# Substitutions at the interface of a minibinder with PAP11

The binder covered a largely hydrophobic surface on PAP11, the probable chloroplastic plastid-lipid-associated protein 11 of Arabidopsis thaliana. One part of this surface was helical, with phenylalanines lying among charged side chains. The other was a strand that presented a tryptophan and leucines. All structures and binding effects described here were inferred by computation, not observed experimentally.

Target sequence: CSIFANPAQRAKRKLLELISEEDRGLRTQKDPKKRDEIVNAIESMTVIGRSSITTDDSLSATWRLLWTTEKEQLFIIEKAGLFGTTAGDVLQVIDVNKRILNNVITFPPDGVFFVRSDIDIASPQRVNFRFNSAVLRGKNWELPLPPFGKGWFENVYMDGEIRVAKDIRGDYLIVDRAPYNWTESFV

Starting sequence of the 95-residue minibinder: SPETYLEQAKELLREAKELARQAVEEDRAGNYQEALDLYFQAIWKLLRALFELELALEQETDPSRREQLERLIKELEDKIREYLERALQLEEKLS

The starting design engaged the target through helices 2 and 3. Binder I43, L47, L50, F51 and L84 covered the region around target F75 and F83, while binder E54, E58 and E77 formed salt bridges with nearby target lysines. Binder F40, W44 and E91 lay along the target strand running from W141 to L145. Each step below substituted binder residues in the current lead, the best design up to that point.

## The helical face from K71 to F83

In step 1, D37→L + L47→W + L88→R yielded a binder predicted to grip the target less firmly than the starting design. On helix 2, binder L47 had rested against target F83, and the tryptophan also reached F75, I76 and K79. Binder position 37 exchanged a marginal contact with target L143 for packing against W141. On helix 3, R88 grazed target F83, and E91 stopped packing against target N140. Broader contact thus brought no benefit, although the loss could not be assigned to any one substitution.

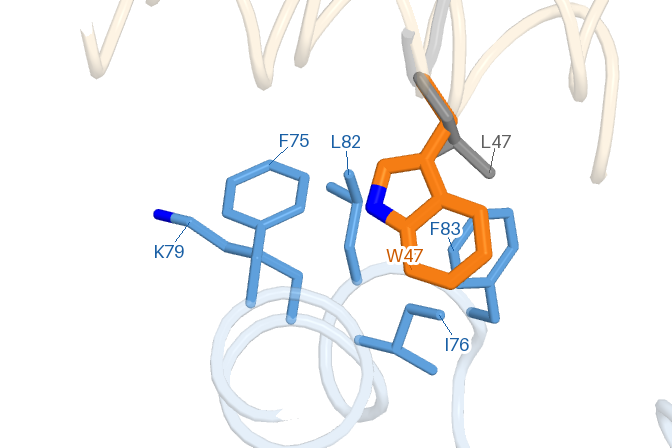
Binder L47→W beside target F75, I76, K79, L82 and F83, with the old side chain in gray, the new one in orange and target residues in blue. Only one of the repeated predictions is pictured each time, with dashes for its possible hydrogen bonds; the text counts only contacts that most of the models share.

Step 2 evaluated R81→L, which hurt predicted binding. The arginine on binder helix 3 had only brushed target L82, whereas the leucine packed against it. Binder W44 gained contact with target L136 and binder L47 with target F75, but binder E77 lost its packing against L82. A long, charged side chain may have suited this position better than a branched hydrophobic one.

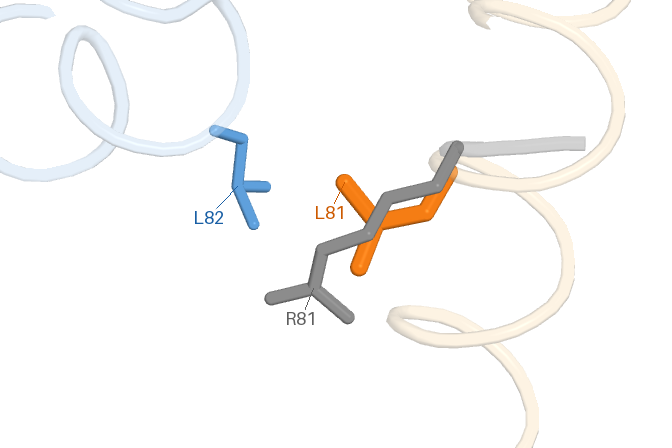
Binder R81→L next to target L82.

In step 3, variant L88→R was classed as slightly lowering predicted affinity. Binder L88 had made no stable contact, and the arginine donated a hydrogen bond to the backbone of target F83. Binder E91 again lost its packing against target N140, which may have offset the new bond. The starting design remained the current lead.

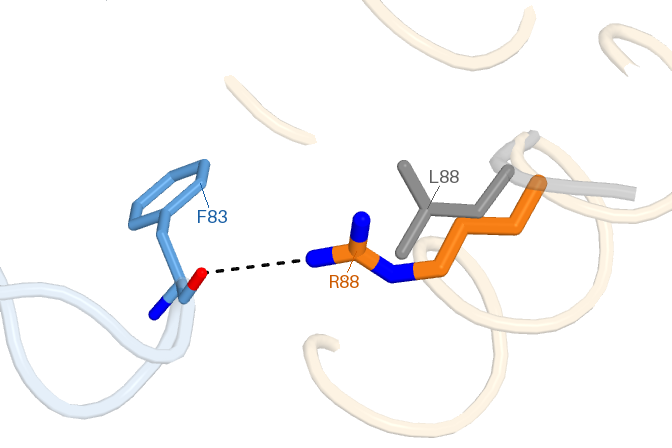
Binder L88→R next to target F83.

With L47→F + L55→E in step 4, the modelled interaction with the target was favoured. Binder F47 kept the contact with target F83 and extended to F75, I76 and K79. Binder E55 formed a salt bridge with target K71, which the leucine had scarcely reached, and binder I80 settled against target F83. Phenylalanine met the same residues as the tryptophan of step 1, so the smaller ring may have fitted better, but its effect was not separated from that of E55. Both substitutions were carried forward.

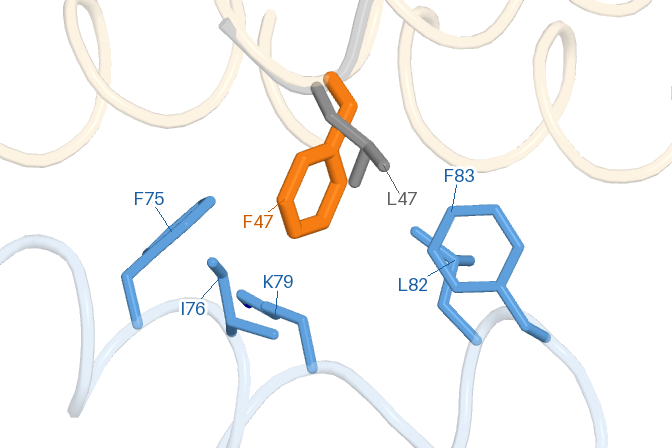
Binder L47→F among target F75, I76, K79, L82 and F83.

## The W141 strand and the neighbouring helical face

For D37→L + F40→L + E55→L + L88→R in step 5, the predicted binding outlook was slightly positive. Binder L40 packed against target W141 as the phenylalanine had, and binder L37 lightly touched target E142 and L143, where the aspartate had made no lasting contact. Restoring binder L55 removed the salt bridge to target K71. Binder position 88 remained without stable contact, and binder E91 lost its hydrogen bond and packing with target N140. These contacts did not explain the gain. The variant became the current lead, keeping F47 from the previous step.

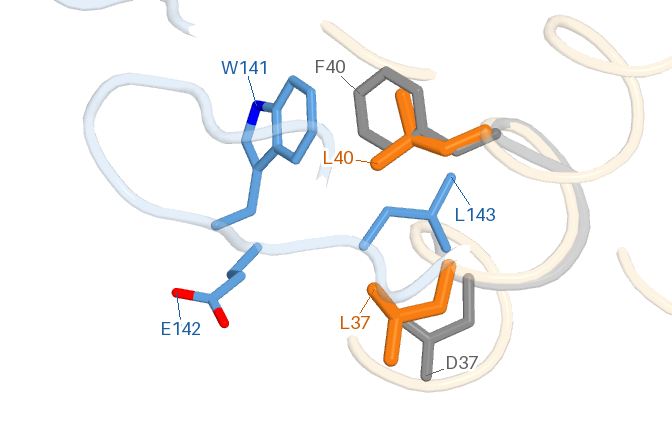
Binder F40→L and D37→L beside target W141, E142 and L143.

In step 6, L40→F + L84→F gave a binder expected to hold the target slightly less firmly than the current lead. Each ring kept the partner of the leucine it replaced, target W141 for position 40 and target F83 for position 84 on helix 3. Binder E91 gained a hydrogen bond to the backbone of target K139. The added bulk reached no new target residues and may have been harder to accommodate.

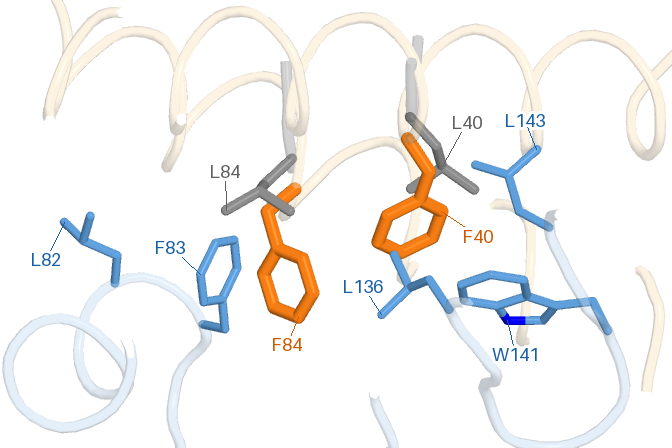
Binder L40→F and L84→F with target L82, F83, L136, W141 and L143.

Step 7 assessed L36→M + L40→F, which neither appreciably helped nor hurt computed binding. On helix 2, M36 packed against target W141, which L36 had only skimmed. Binder F40 maintained contact with the same tryptophan, and binder L37 joined it. More hydrophobic contact around target W141 apparently added little, and neither substitution was kept.

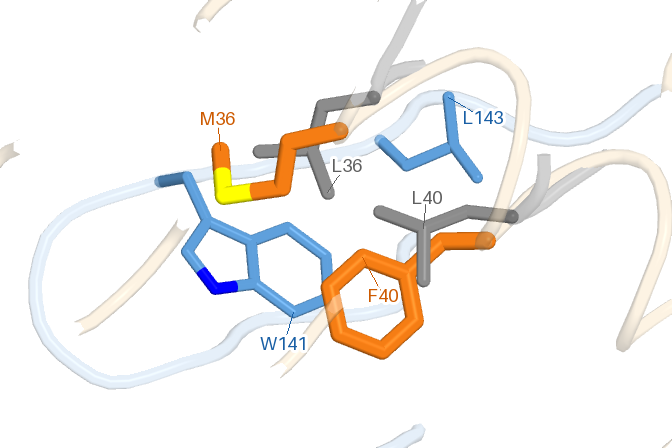
Binder L40→F and L36→M beside target W141 and L143.

In step 8, variant L40→H + F47→M + E58→Q was computed to be affinity-lowering. Binder H40 still lay against target W141. Binder M47 retained target F75, K79 and F83 but lost I76, while binder Q58 replaced the salt bridge to target K71 with a hydrogen bond and packing. Binder W44 gained target L136 and L143, but binder E54 came close to the like-charged target E78, and binder E77 and I80 lost packing against target L82 and F83, respectively. Poorer filling of the helical face and weaker charge pairing were both plausible causes.

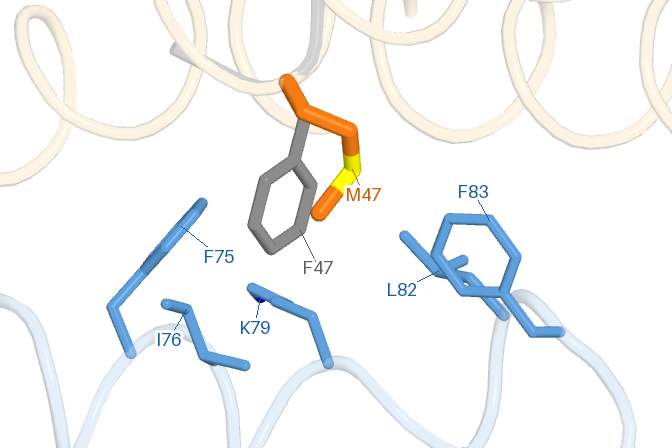
Binder F47→M among target F75, I76, K79, L82 and F83.

Under L40→F alone in step 9, the predicted interaction was essentially unaffected. Either side chain packed against target W141. Binder L37 gained contact with target W141 and L143, and binder R88 hydrogen-bonded to the backbone of target F83, while binder E77 lost its packing against target L82. The current lead kept L40. This neutral result suggested that the slight loss in step 6 had come from L84→F.

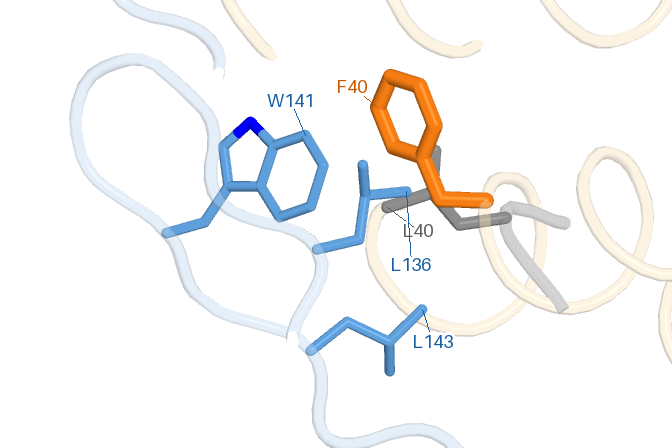
Binder L40→F with target L136, W141 and L143.

The computed outlook for L40→F + A87→L in step 10 was negative. Binder F40 touched target L143 as well as W141, whereas position 87 on helix 3 made no stable target contact as either alanine or leucine. Because L40→F alone had been neutral, A87→L was the likely cause. The interface offered no explanation, though the larger side chain might have disturbed packing within the binder.

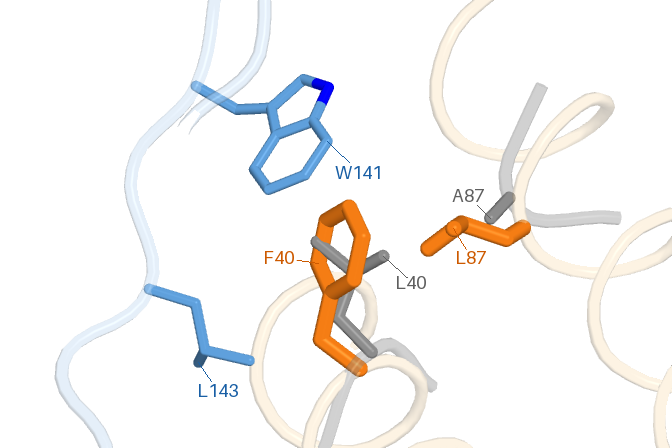
Binder L40→F and A87→L with target W141 and L143.

## Target F83 and the surrounding surface

In step 11, L84→M produced a binder predicted to grip the target slightly more firmly than the current lead. The methionine packed against target F83 just as the leucine had, and binder I80 lost its contact with that residue. With no new partner to account for the gain, the flexible, unbranched side chain may simply have conformed better to the aromatic ring. M84 was carried forward.

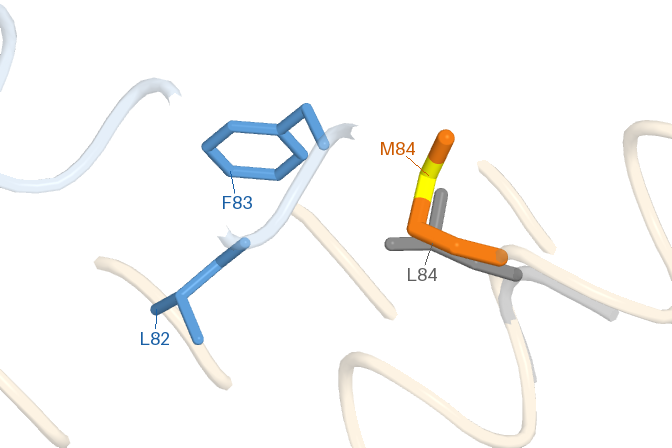
Binder L84→M beside target L82 and F83.

Step 12 evaluated L40→F + F47→Y + M84→L, which greatly hurt predicted binding. Binder positions 40 and 84 kept their respective contacts with target W141 and F83, and binder R88 gained a hydrogen bond to the F83 backbone. Binder Y47 preserved the packing partners of the phenylalanine and added hydrogen bonds to the backbone of target F75 and I76. Only the tyrosine distinguished this design from that of step 9, which implicated its hydroxyl. Burying a polar group there may have cost more than the hydrogen bonds returned.

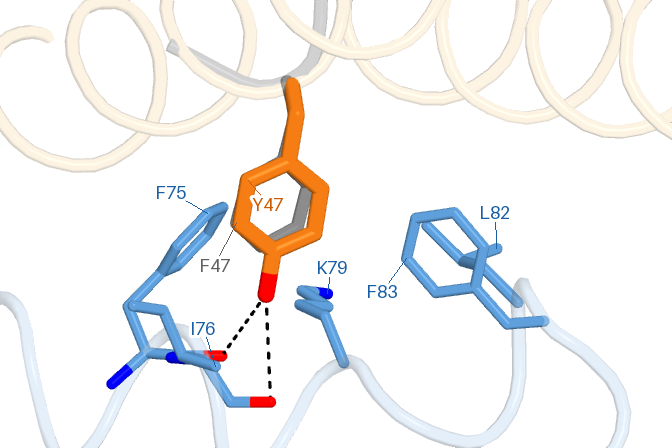
Binder F47→Y among target F75, I76, K79, L82 and F83.

In step 13, variant L40→F + R81→W + M84→L was predicted to be strongly affinity-lowering. Binder W81 packed against target L82, as the arginine did in the current lead. Binder positions 40 and 84 kept their partners, and binder L37 gained target W141. The contacts did not account for so large a loss, but together with step 2 the result suggested that hydrophobic replacements for R81 were poorly tolerated.

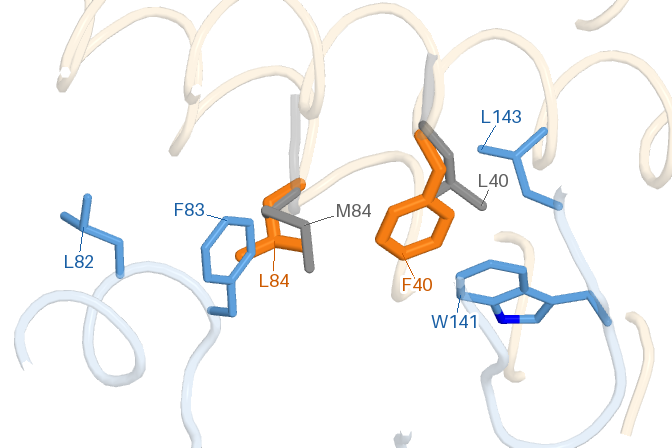
Binder L40→F and M84→L with target L82, F83, W141 and L143.

With L40→F + L55→W + M84→L in step 14, the modelled interaction was strongly disfavoured. Binder positions 40 and 84 again kept their partners. Binder W55 packed against target K71, which the leucine had only grazed, and the salt bridge from binder E58 to that lysine disappeared. Binder E54 also approached the negatively charged target E78. The bulky ring may have disrupted charge pairing at this end of the interface.

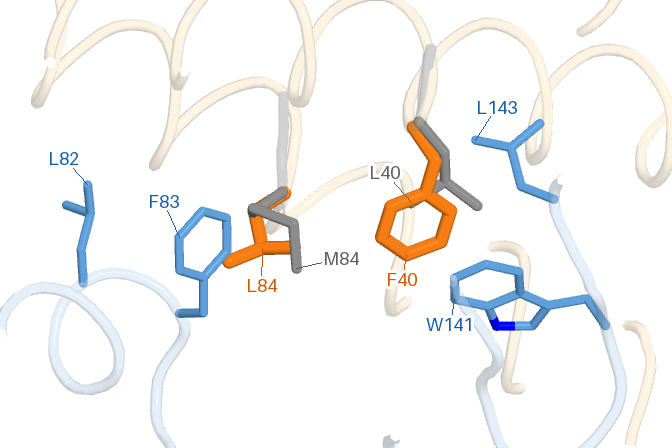
Binder L40→F and M84→L near target L82, F83, W141 and L143.

## Binder helix 2 and the target strand

For Q33→L + L40→F + M84→L in step 15, the predicted outlook was strongly negative. Position 33 on helix 2 had no stable target contact before or after, and positions 40 and 84 kept their partners. Binder L36 lost target W141, while binder L37 gained target L143 and binder I80 and R88 engaged target F83. These shifts did not explain the size of the loss. Steps 12 to 15 all shared L40→F + M84→L, which warranted some caution in blaming the remaining substitution in each. None was retained.

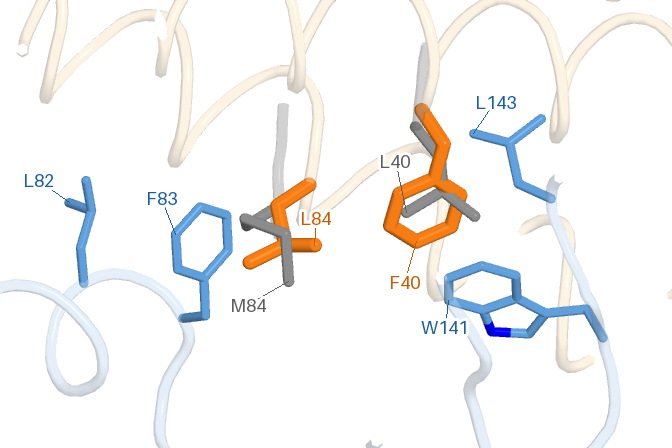
Binder L40→F and M84→L shown against target L82, F83, W141 and L143.

In step 16, Q41→M + W44→F + R48→W yielded a binder expected to hold the target slightly more firmly than the current lead. Binder M41 kept the glutamine's contact with target L143 and added L145. Binder F44 retained target L145 but gave up F113. Binder W48 packed against target E72 and I76, where the arginine had made no stable contact, and binder L37 gained target L143. Wider hydrophobic coverage by helix 2 may have produced the gain, although no substitution was tested separately. All three were kept.

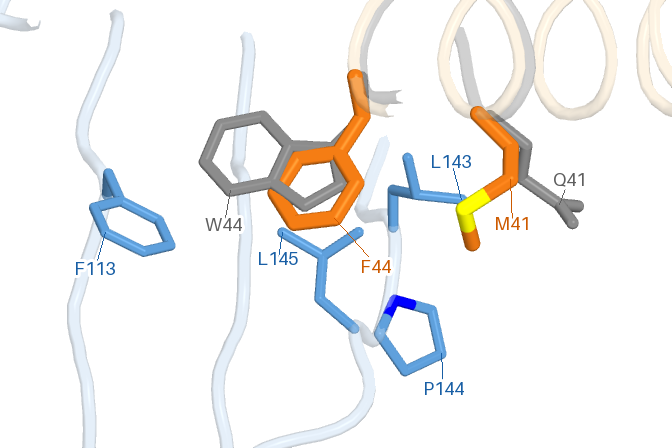
Binder Q41→M and W44→F beside target F113, L143, P144 and L145.

## The whole interface

The design from step 16 was the best overall, and its predicted binding was far better than that of the starting design. It carried D37→L + F40→L + Q41→M + W44→F + L47→F + R48→W + L84→M + L88→R, and its interface was modelled with confidence.

Final sequence: SPETYLEQAKELLREAKELARQAVEEDRAGNYQEALLLYLMAIFKLFWALFELELALEQETDPSRREQLERLIKELEDKIREYMERARQLEEKLS

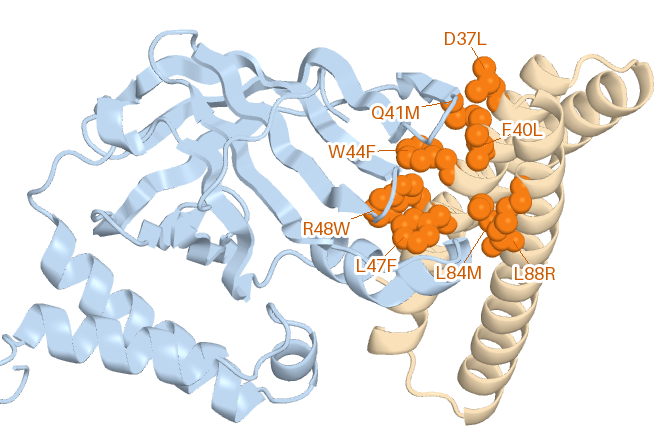
The final complex, with the target in pale blue, the binder in pale orange and side chains that differ from the starting design as orange spheres.

The predictions favoured a hydrophobic centre on the target's helical face. The best designs had phenylalanine at binder position 47, spanning target F75, I76, K79 and F83, and a flexible methionine at position 84 against F83. Binder I43, W48, L50, F51 and I80 completed this patch. Along the strand, binder L36, L37, L40, M41 and F44 covered target W141, L143 and L145, with leucine and phenylalanine about equivalent at position 40 when compared directly. At the border, the favoured designs kept acidic binder residues opposite the target lysines, E58 at K71 and E54 and E77 at K79, and retained binder R81 beside target L82.

The predictions argued against tryptophan, methionine or tyrosine at binder position 47, hydrophobic replacements for R81, tryptophan at 55, phenylalanine at 84, loss of the charge at 58, and leucine at 33 or 87, although most of these were tested only in combination. Additional contacts or hydrogen bonds did not reliably improve predicted binding, which appeared to depend more on well-fitted hydrophobic side chains and on preserving the original salt bridges around them.